The starting design is an antibody Fv that lies across a helical face of its target, a WXG100 family type VII secretion target from Lachnospiraceae.

Target sequence: MTSNIRLNYEKVMREAARLDGEENVFEEQVKKICGVAERLRHEWESPASAVCIQKIEQIAEEMTETRKKMQQTIELIELVATRIQHAEEETKRMAEQL

Starting design: VH: EVQLVESGGGLVQPGGSLRLSCAASGFTFDKYWMNWVRQAPGKGLEWVSYINKDDTYIYYADSVKGRFTISRDNAKNSLYLQMNSLRAEDTAVYYCARRTRKNVGGLFSKSLDYWGQGTLVTVSS VL: DIVMTQSPLSLPVTPGEPASISCRSSQSLSVSNGPGFVDWYLQKPGQSPQLLIYLASNRASGVPDRFSGSGSGTDFTLKISRVEAEDVGVYYCMQSLKDPTFGQGTRLEIK

Modelled complex:
Amino acid sequence: MTSNIRLNYEKVMREAARLDGEENVFEEQVKKICGVAERLRHEWESPASAVCIQKIEQIAEEMTETRKKMQQTIELIELVATRIQHAEEETKRMAEQL
Amino acid sequence: EVQLVESGGGLVQPGGSLRLSCAASGFTFDKYWMNWVRQAPGKGLEWVSYINKDDTYIYYADSVKGRFTISRDNAKNSLYLQMNSLRAEDTAVYYCARRTRKNVGGLFSKSLDYWGQGTLVTVSS
Amino acid sequence: DIVMTQSPLSLPVTPGEPASISCRSSQSLSVSNGPGFVDWYLQKPGQSPQLLIYLASNRASGVPDRFSGSGSGTDFTLKISRVEAEDVGVYYCMQSLKDPTFGQGTRLEIK
Repeated sequence: MTSNIRLNYEKVMREAARLDGEENVFEEQVKKICGVAERLRHEWESPASAVCIQKIEQIAEEMTETRKKMQQTIELIELVATRIQHAEEETKRMAEQL
Repeated sequence: EVQLVESGGGLVQPGGSLRLSCAASGFTFDKYWMNWVRQAPGKGLEWVSYINKDDTYIYYADSVKGRFTISRDNAKNSLYLQMNSLRAEDTAVYYCARRTRKNVGGLFSKSLDYWGQGTLVTVSS
Repeated sequence: DIVMTQSPLSLPVTPGEPASISCRSSQSLSVSNGPGFVDWYLQKPGQSPQLLIYLASNRASGVPDRFSGSGSGTDFTLKISRVEAEDVGVYYCMQSLKDPTFGQGTRLEIK
């Protein structure tokens, strides 16, 4: 079984760009969730509301951590794919000039 | 409107330290990679450092590596450059610059689409 | 580091005439036949640099269509179809494939 290592750079970069767009949408939802917690704090004063608000804020915090991991992954994909593809193409260019 | 305002420049002796600040407004700061670029008097542009959105990827020019530290505070919309062990060749106007988020067919541009007015650092006896 | 070499370094131009600035890199700046990772910046007298062209050929927002960029691989060109007085300044190419490096600059002057 031979390794089928093939890098379709253009498609990989398009998928990274798509994922970046989804990260932006995700962040907007986090902001909306935080807004709900803020409005509940203003409109509902009880021991029950304090618990609900705390849980909503915990969800927003977890979503923020997920967004950061998405961002880190997107940046890693772009860096690695570009470096691999460029290195292969530079090596080929230099060999063809010999 | 996008604004970047550098501050903290001044006169310092060789071996000294300075901390530059860049105040950002008019955009969502934590969505952008940020750069420092410098220009020695009468000379061309030299990239110094960049930092990604959440400070997990940080890169330096070889000429400043180990002496300069880039950082950001997204809650304060601020970018920083801590400059230690300053040398005469570090004398320059230091610009804060934003990396664009534009892409062309899925290829992300790394262009510097907005620049501040710069702050002068002079390193001399 | 990728070295960027501009020519000419000084470019006197009569208003209304075209201008052309060349930038050559020590390594290819294109990946997978994509556009080159080259930007062009203008620094007008007493001002900060401003972006003109990104990814070799795309005009930045607000940049007049008399500015155009072209090239691939290691050779890139900025053209101004009809130079105006407001175009005076120093033009820099920059590669962004790796950690950024700038060309030496081309001073465009009206003659």

Numbering is sequential along each chain. Binder residues carry their chain's name, and all others belong to the target. Heavy-chain loops reach E27, Q71 and E75, with heavy-chain F108 against A17, D20 and E78, while light-chain loops meet Y9 and the stretch from Q85 to E90. All structures and binding changes here are computed predictions, not measurements.

## Heavy-chain 53 and 110

What do heavy-chain K53->Y and K110->R do together?

They are predicted to be harmless, with no clear gain. The lysine at heavy-chain 53 rests on Q71; tyrosine also covers Q72 and E75 and hydrogen-bonds to the Q72 backbone. The arginine adds a salt bridge to E78. However, heavy-chain N52 and Y57 let go of E75, which may offset this. The starting design remains the current lead.

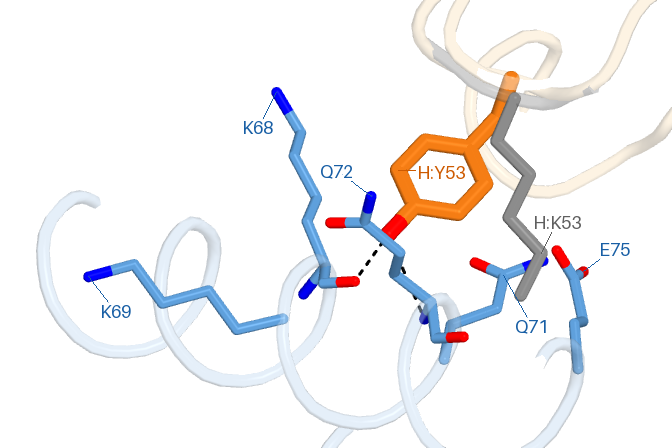
Heavy-chain K53->Y near Q71, Q72 and E75, with the old binder laid onto the new pose, the old side chain gray, the new one orange and target residues blue. Each close-up shows one of several predicted models, with close polar atoms joined by dashes; the discussion ignores those that don't recur across predictions.

## Light-chain 97

How does light-chain L97->D fare?

It is predicted to weaken binding sharply and is dropped. Leucine lies against H86, and with aspartate the model cannot place the binder reliably. A short, charged side chain is probably a poor substitute for that nonpolar contact.

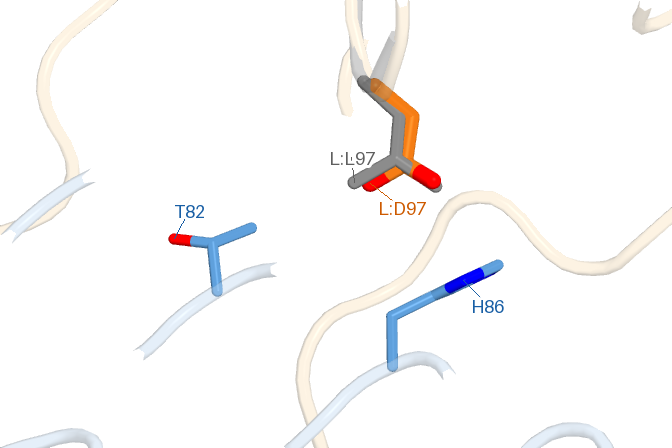
Light-chain L97->D beside T82 and H86, laid onto the earlier design's pose.

## Heavy-chain 54

What comes of heavy-chain D54->W?

Predicted binding is about the same, so the swap is not kept. Tryptophan removes a negative charge near E75 and leans on K68 and Q71. Elsewhere, heavy-chain K31 gains packing against E27 and light-chain S32 loses Y9. These contacts do not explain the lack of gain.

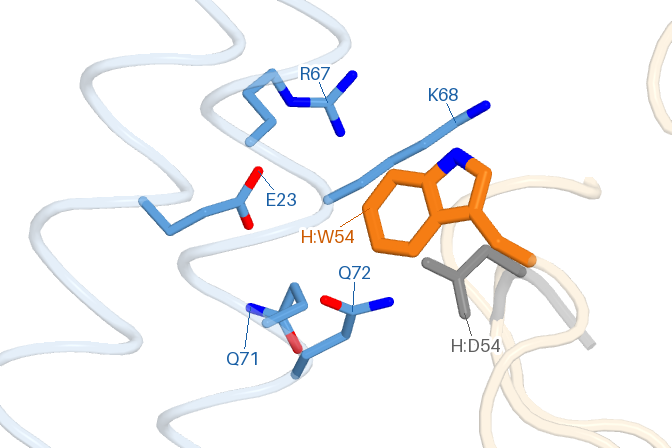
Heavy-chain D54->W with K68, Q71 and Q72.

## Heavy-chain 31 and 53

What happens with heavy-chain K31->R and K53->N?

The pair is predicted to strengthen binding and gives a new current lead. Where heavy-chain K31 forms a salt bridge with E27, arginine bridges to E23, hydrogen-bonds to N24 and lies along E27 and R67, despite the latter's like charge. Its backbone bonds to Q71, and the asparagine also trades packing for a hydrogen bond there.

Heavy-chain D30 and R101 gain salt bridges to R67 and E23, respectively, though some contacts with E75 go. The wider polar network plausibly helps, but neither swap can be credited alone.

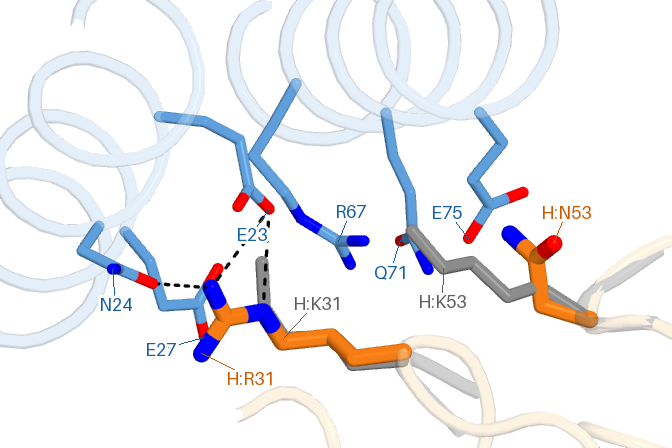
Heavy-chain K31->R and K53->N among E23, N24, E27, R67 and Q71, with the old binder laid onto the new pose.

## Heavy-chain 28 and 101, light-chain 97

How do heavy-chain T28->R and R101->H combine with light-chain L97->I?

By the model, this design is far less likely to bind, and it is discarded. The threonine only grazes the target, but heavy-chain R101 pairs with D20 and E23, and the leucine meets H86. Mostly neutral histidine would struggle to replace those salt bridges, though without a dependable pose or separate swaps the cause is uncertain.

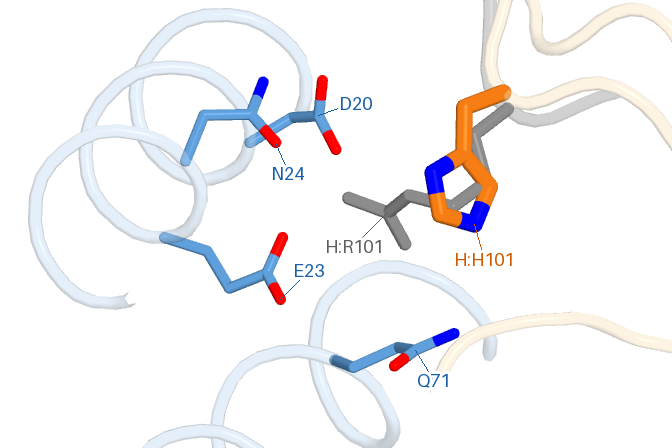
Heavy-chain R101->H near D20, E23 and N24, laid onto the earlier design's pose.

## Light-chain 28

What does light-chain S28->L change?

It is predicted to stabilize the complex and is carried forward. In the current lead, serine offers only a backbone hydrogen bond to H86. Leucine keeps it, adds one to E90 and settles against E89 and R93, while light-chain S26 and Q27 engage R93 and E90. The hydrocarbon stems of these charged target residues likely give leucine a surface to rest on.

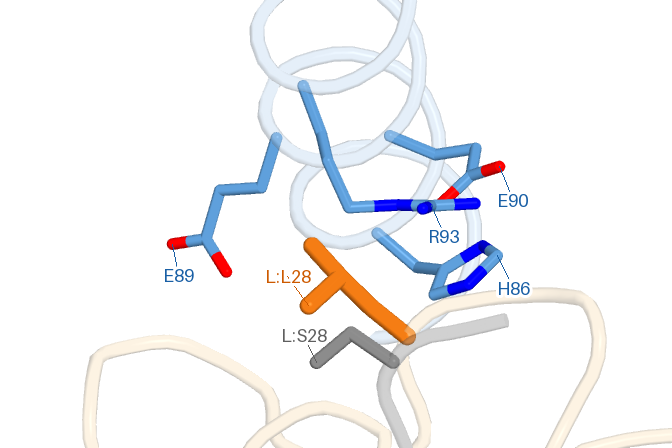
Light-chain S28->L with H86, E89, E90 and R93.

## Heavy-chain 30

What is the effect of heavy-chain D30->G?

It is predicted to be harmless, and the current lead stands. Aspartate forms salt bridges with R67 and K68, whereas glycine hardly reaches R67. Those bridges may contribute little overall, as is common when water competes for the charges.

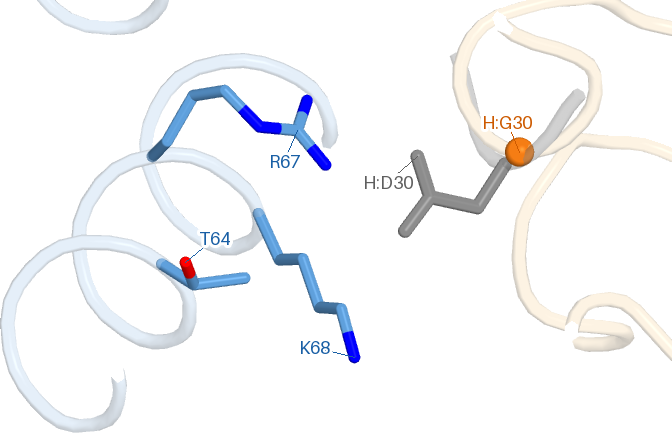
Heavy-chain D30->G near T64, R67 and K68.

## Heavy-chain 108 and light-chain 32

What follows from heavy-chain F108->K with light-chain S32->P?

The pair is predicted to be very harmful and is left behind. The phenylalanine sits among M13, A16, A17, D20, I74 and E78, while the serine touches Y9 and bonds to E89 through its backbone. The new design has no trustworthy placement. Lysine may bring charge into a partly nonpolar patch, proline may distort its loop, or both.

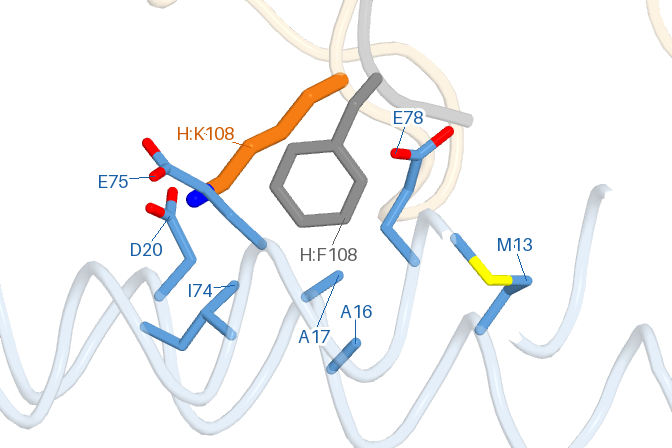
Heavy-chain F108->K among M13, A17, I74 and E78, laid onto the earlier design's pose.

## Heavy-chain 108

How does heavy-chain F108->M do on its own?

It is predicted to weaken binding, so phenylalanine stays. Methionine still touches D20 and E78 but misses M13, A16, A17 and I74. Despite gains elsewhere, including a salt bridge from heavy-chain R31 to E27, a slim, flexible side chain seems unable to replace the broad ring.

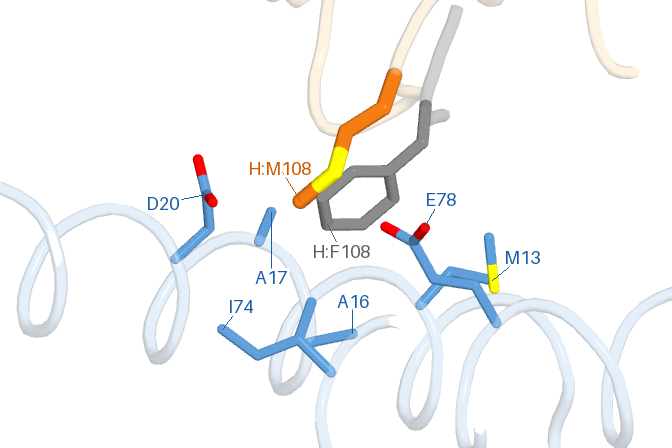
Heavy-chain F108->M with M13, A16, A17, D20, I74 and E78.

## Light-chain 31 and 37

What about light-chain V31->D and F37->I?

They are predicted to destabilize the complex and are not kept. Valine lies against Y9, Q85 and H86, and phenylalanine against T82. The new design binds in a different modelled pose, with aspartate paired to R14 but close to the like-charged E10, and isoleucine making no lasting contact. Lost packing at either position could be responsible.

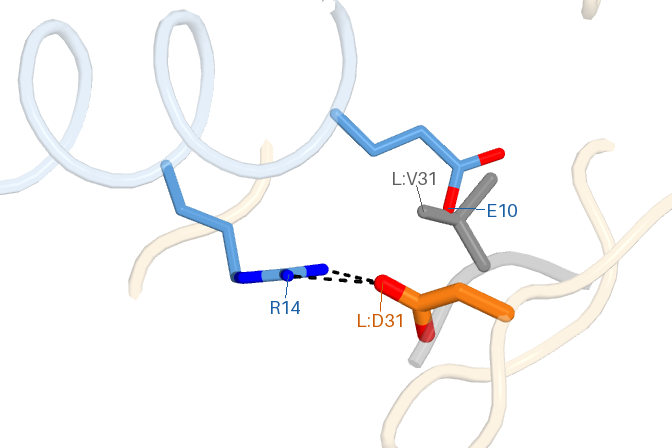
Light-chain V31->D near E10 and R14, with the old binder laid onto the new pose.

## Heavy-chain 31, light-chain 30 and 37

Where does heavy-chain R31->Y take the design when joined by light-chain S30->R and F37->L?

Binding is predicted to weaken greatly, and the current lead is unchanged. Heavy-chain R31 ties into E23, N24 and E27, the serine just brushes E89, and the phenylalanine meets T82. No reliable pose emerges after the swaps. Losing the arginine's network is a plausible cause, but it is not isolated.

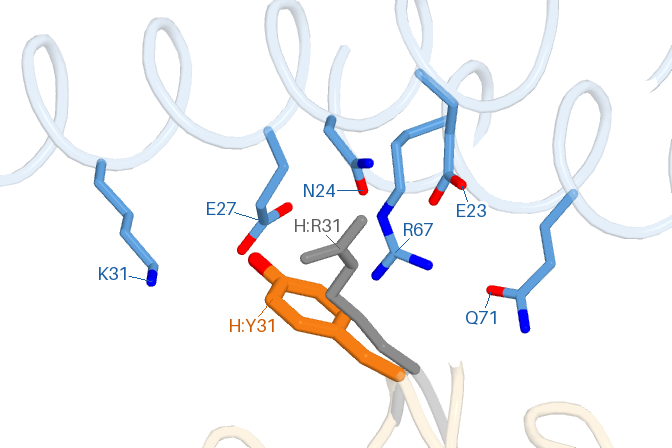
Heavy-chain R31->Y near E23, N24, E27 and R67, laid onto the earlier design's pose.

## Heavy-chain 106

What does heavy-chain G106->F do?

It is predicted to be helpful and joins the current lead. Glycine only skims M13 and A17, while phenylalanine lies across E10, M13 and R14. The ring probably covers helix surface that glycine leaves exposed.

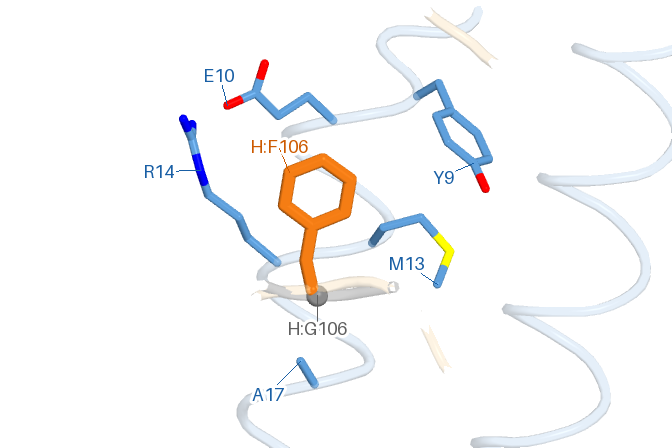
Heavy-chain G106->F with E10, M13 and R14.

## Heavy-chain 33

How does the complex respond to heavy-chain W33->Y?

The swap is predicted to stabilize it and is kept. Both rings rest on E75, but tyrosine hydrogen-bonds to the Q71 backbone where tryptophan bonds to E75. Heavy-chain Y50 now bonds to E75 and heavy-chain N53 to the K68 backbone, although salt bridges to K68 and D20 disappear. The smaller ring may let neighboring loops fit more closely.

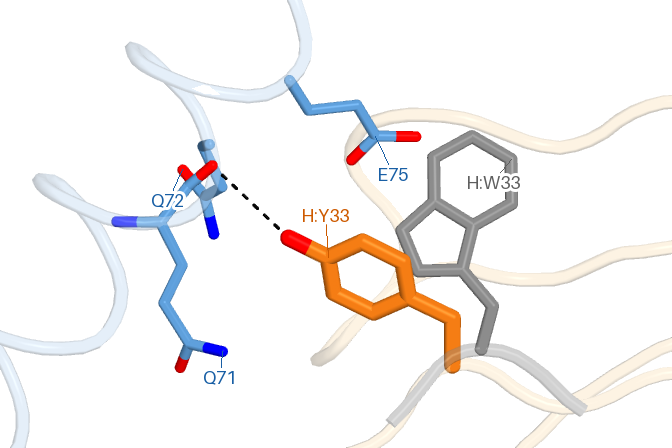
Heavy-chain W33->Y with Q71, Q72 and E75.

## Heavy-chain 101

What results from heavy-chain R101->L?

The model finds this design far less likely to bind, so arginine stays. Arginine forms a salt bridge with E23 and a hydrogen bond with N24. Leucine's side chain can do neither, and the binder's position becomes uncertain. Together with the earlier histidine design, this suggests that the acidic patch favors a long, positive side chain.

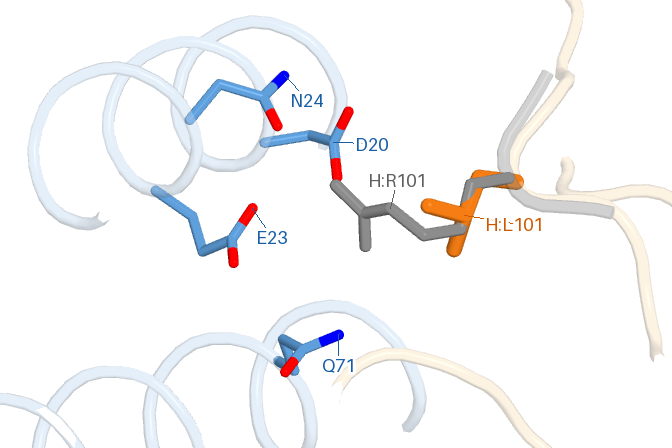
Heavy-chain R101->L near D20, E23 and N24, laid onto the earlier design's pose.

## Heavy-chain 53 and 110, light-chain 32

How do heavy-chain N53->Y and K110->R fare alongside light-chain S32->G?

They are predicted to be harmful and are set aside. Tyrosine exchanges asparagine's hydrogen bonds around K68, Q71 and Q72 for packing and bonds to E75 and the Q72 backbone, while heavy-chain D30, Y33 and Y50 lose hydrogen bonds. Arginine merely repeats the E78 salt bridge that lysine now makes, and glycine gives up Y9. The cost could arise in either chain.

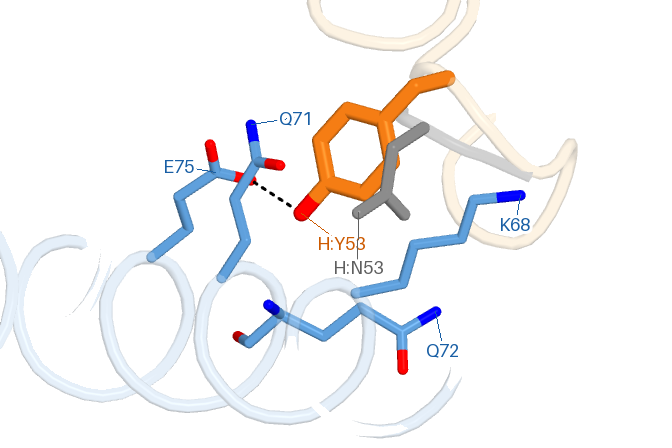
Heavy-chain N53->Y with K68, Q71, Q72 and E75.

## Heavy-chain 50 and 57, light-chain 37

What do heavy-chain Y50->H and Y57->T do together with light-chain F37->H?

They are predicted to strengthen binding, and this design becomes the current lead. Beforehand, heavy-chain Y50 bonds to E75, heavy-chain Y57 meets Q72 and E75, and light-chain F37 touches T82. None of the replacements holds a steady contact. Instead, heavy-chain R101 regains its D20 salt bridge, and heavy-chain D30 and Y33 settle against K68 and Q71. The benefit may be indirect; the contacts do not fully explain it.

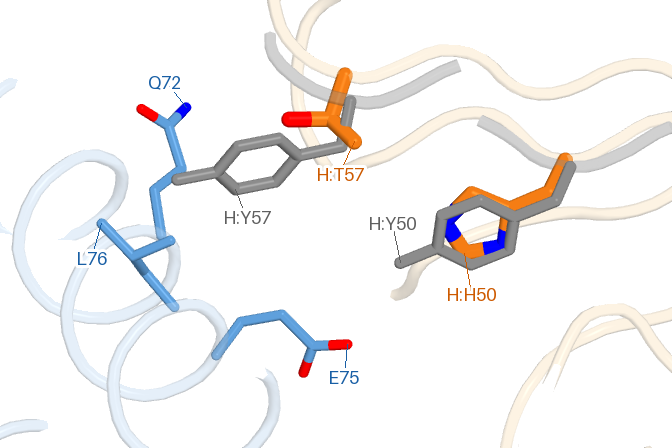
Heavy-chain Y57->T and Y50->H near Q72, E75 and L76.

## Light-chain 28 again

What happens with light-chain L28->G?

It is predicted to destabilize the complex severely, so leucine stays. The packing against E89 and R93 and the backbone bonds to H86 and E90 vanish. The pose shifts, neighboring residues lose R93 and E90, and heavy-chain R101 loses D20. Since even serine keeps a backbone bond here, glycine's flexibility may matter as well as its missing side chain.

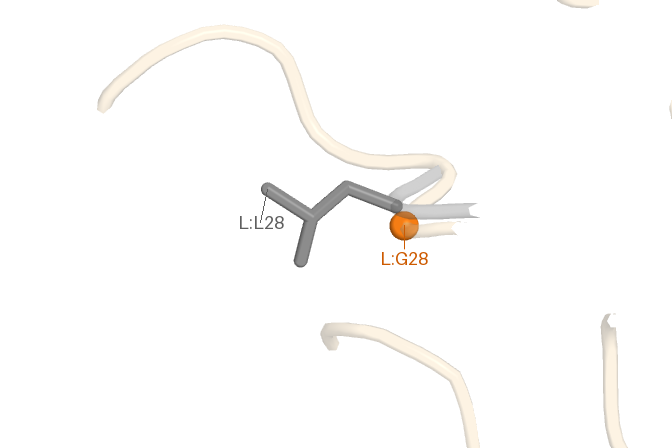
Light-chain L28->G, with the old binder laid onto the new pose and no target residue close enough to draw.

## What the target wants

The best design carries heavy-chain K31->R, W33->Y, Y50->H, K53->N, Y57->T and G106->F, with light-chain S28->L and F37->H. By the model, it is far more likely to bind than the starting design, and its interface is predicted with confidence.

Best design: VH: EVQLVESGGGLVQPGGSLRLSCAASGFTFDRYYMNWVRQAPGKGLEWVSHINNDDTTIYYADSVKGRFTISRDNAKNSLYLQMNSLRAEDTAVYYCARRTRKNVGFLFSKSLDYWGQGTLVTVSS VL: DIVMTQSPLSLPVTPGEPASISCRSSQLLSVSNGPGHVDWYLQKPGQSPQLLIYLASNRASGVPDRFSGSGSGTDFTLKISRVEAEDVGVYYCMQSLKDPTFGQGTRLEIK

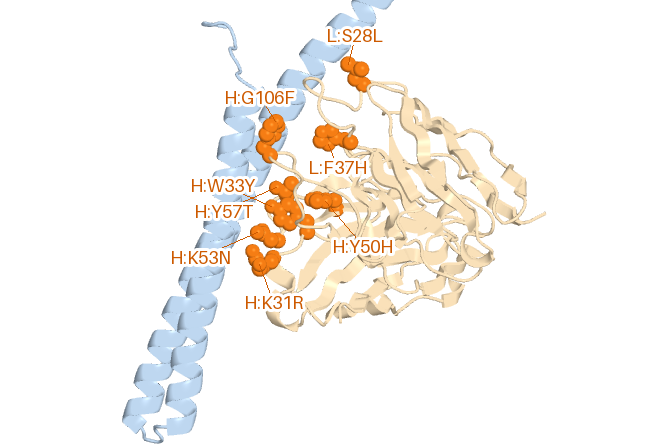
The whole final complex, with the target pale blue, the binder pale orange and side chains that differ from the start as orange spheres.

The predictions favor long, positive side chains facing D20, E23 and N24. The clearest case is heavy-chain R101, while heavy-chain R31 has support only from combined swaps. Around M13, they favor aromatic rings at heavy-chain 106 and 108. Near Q71, Q72 and E75, they prefer tyrosine to tryptophan at heavy-chain 33, alongside a small hydrogen-bonding asparagine at heavy-chain 53, which is never tested alone. Along Q85 to R93, they favor nonpolar packing from light-chain L28, L97 and probably V31.

The predictions argue against removing the charge at heavy-chain 101, giving up the ring at heavy-chain 108, putting glycine at light-chain 28, or placing aspartate at light-chain 97 and possibly 31. Extra bulk at heavy-chain 53 or 54 brings no predicted gain in these designs, so a new contact alone is not reason enough to keep a swap.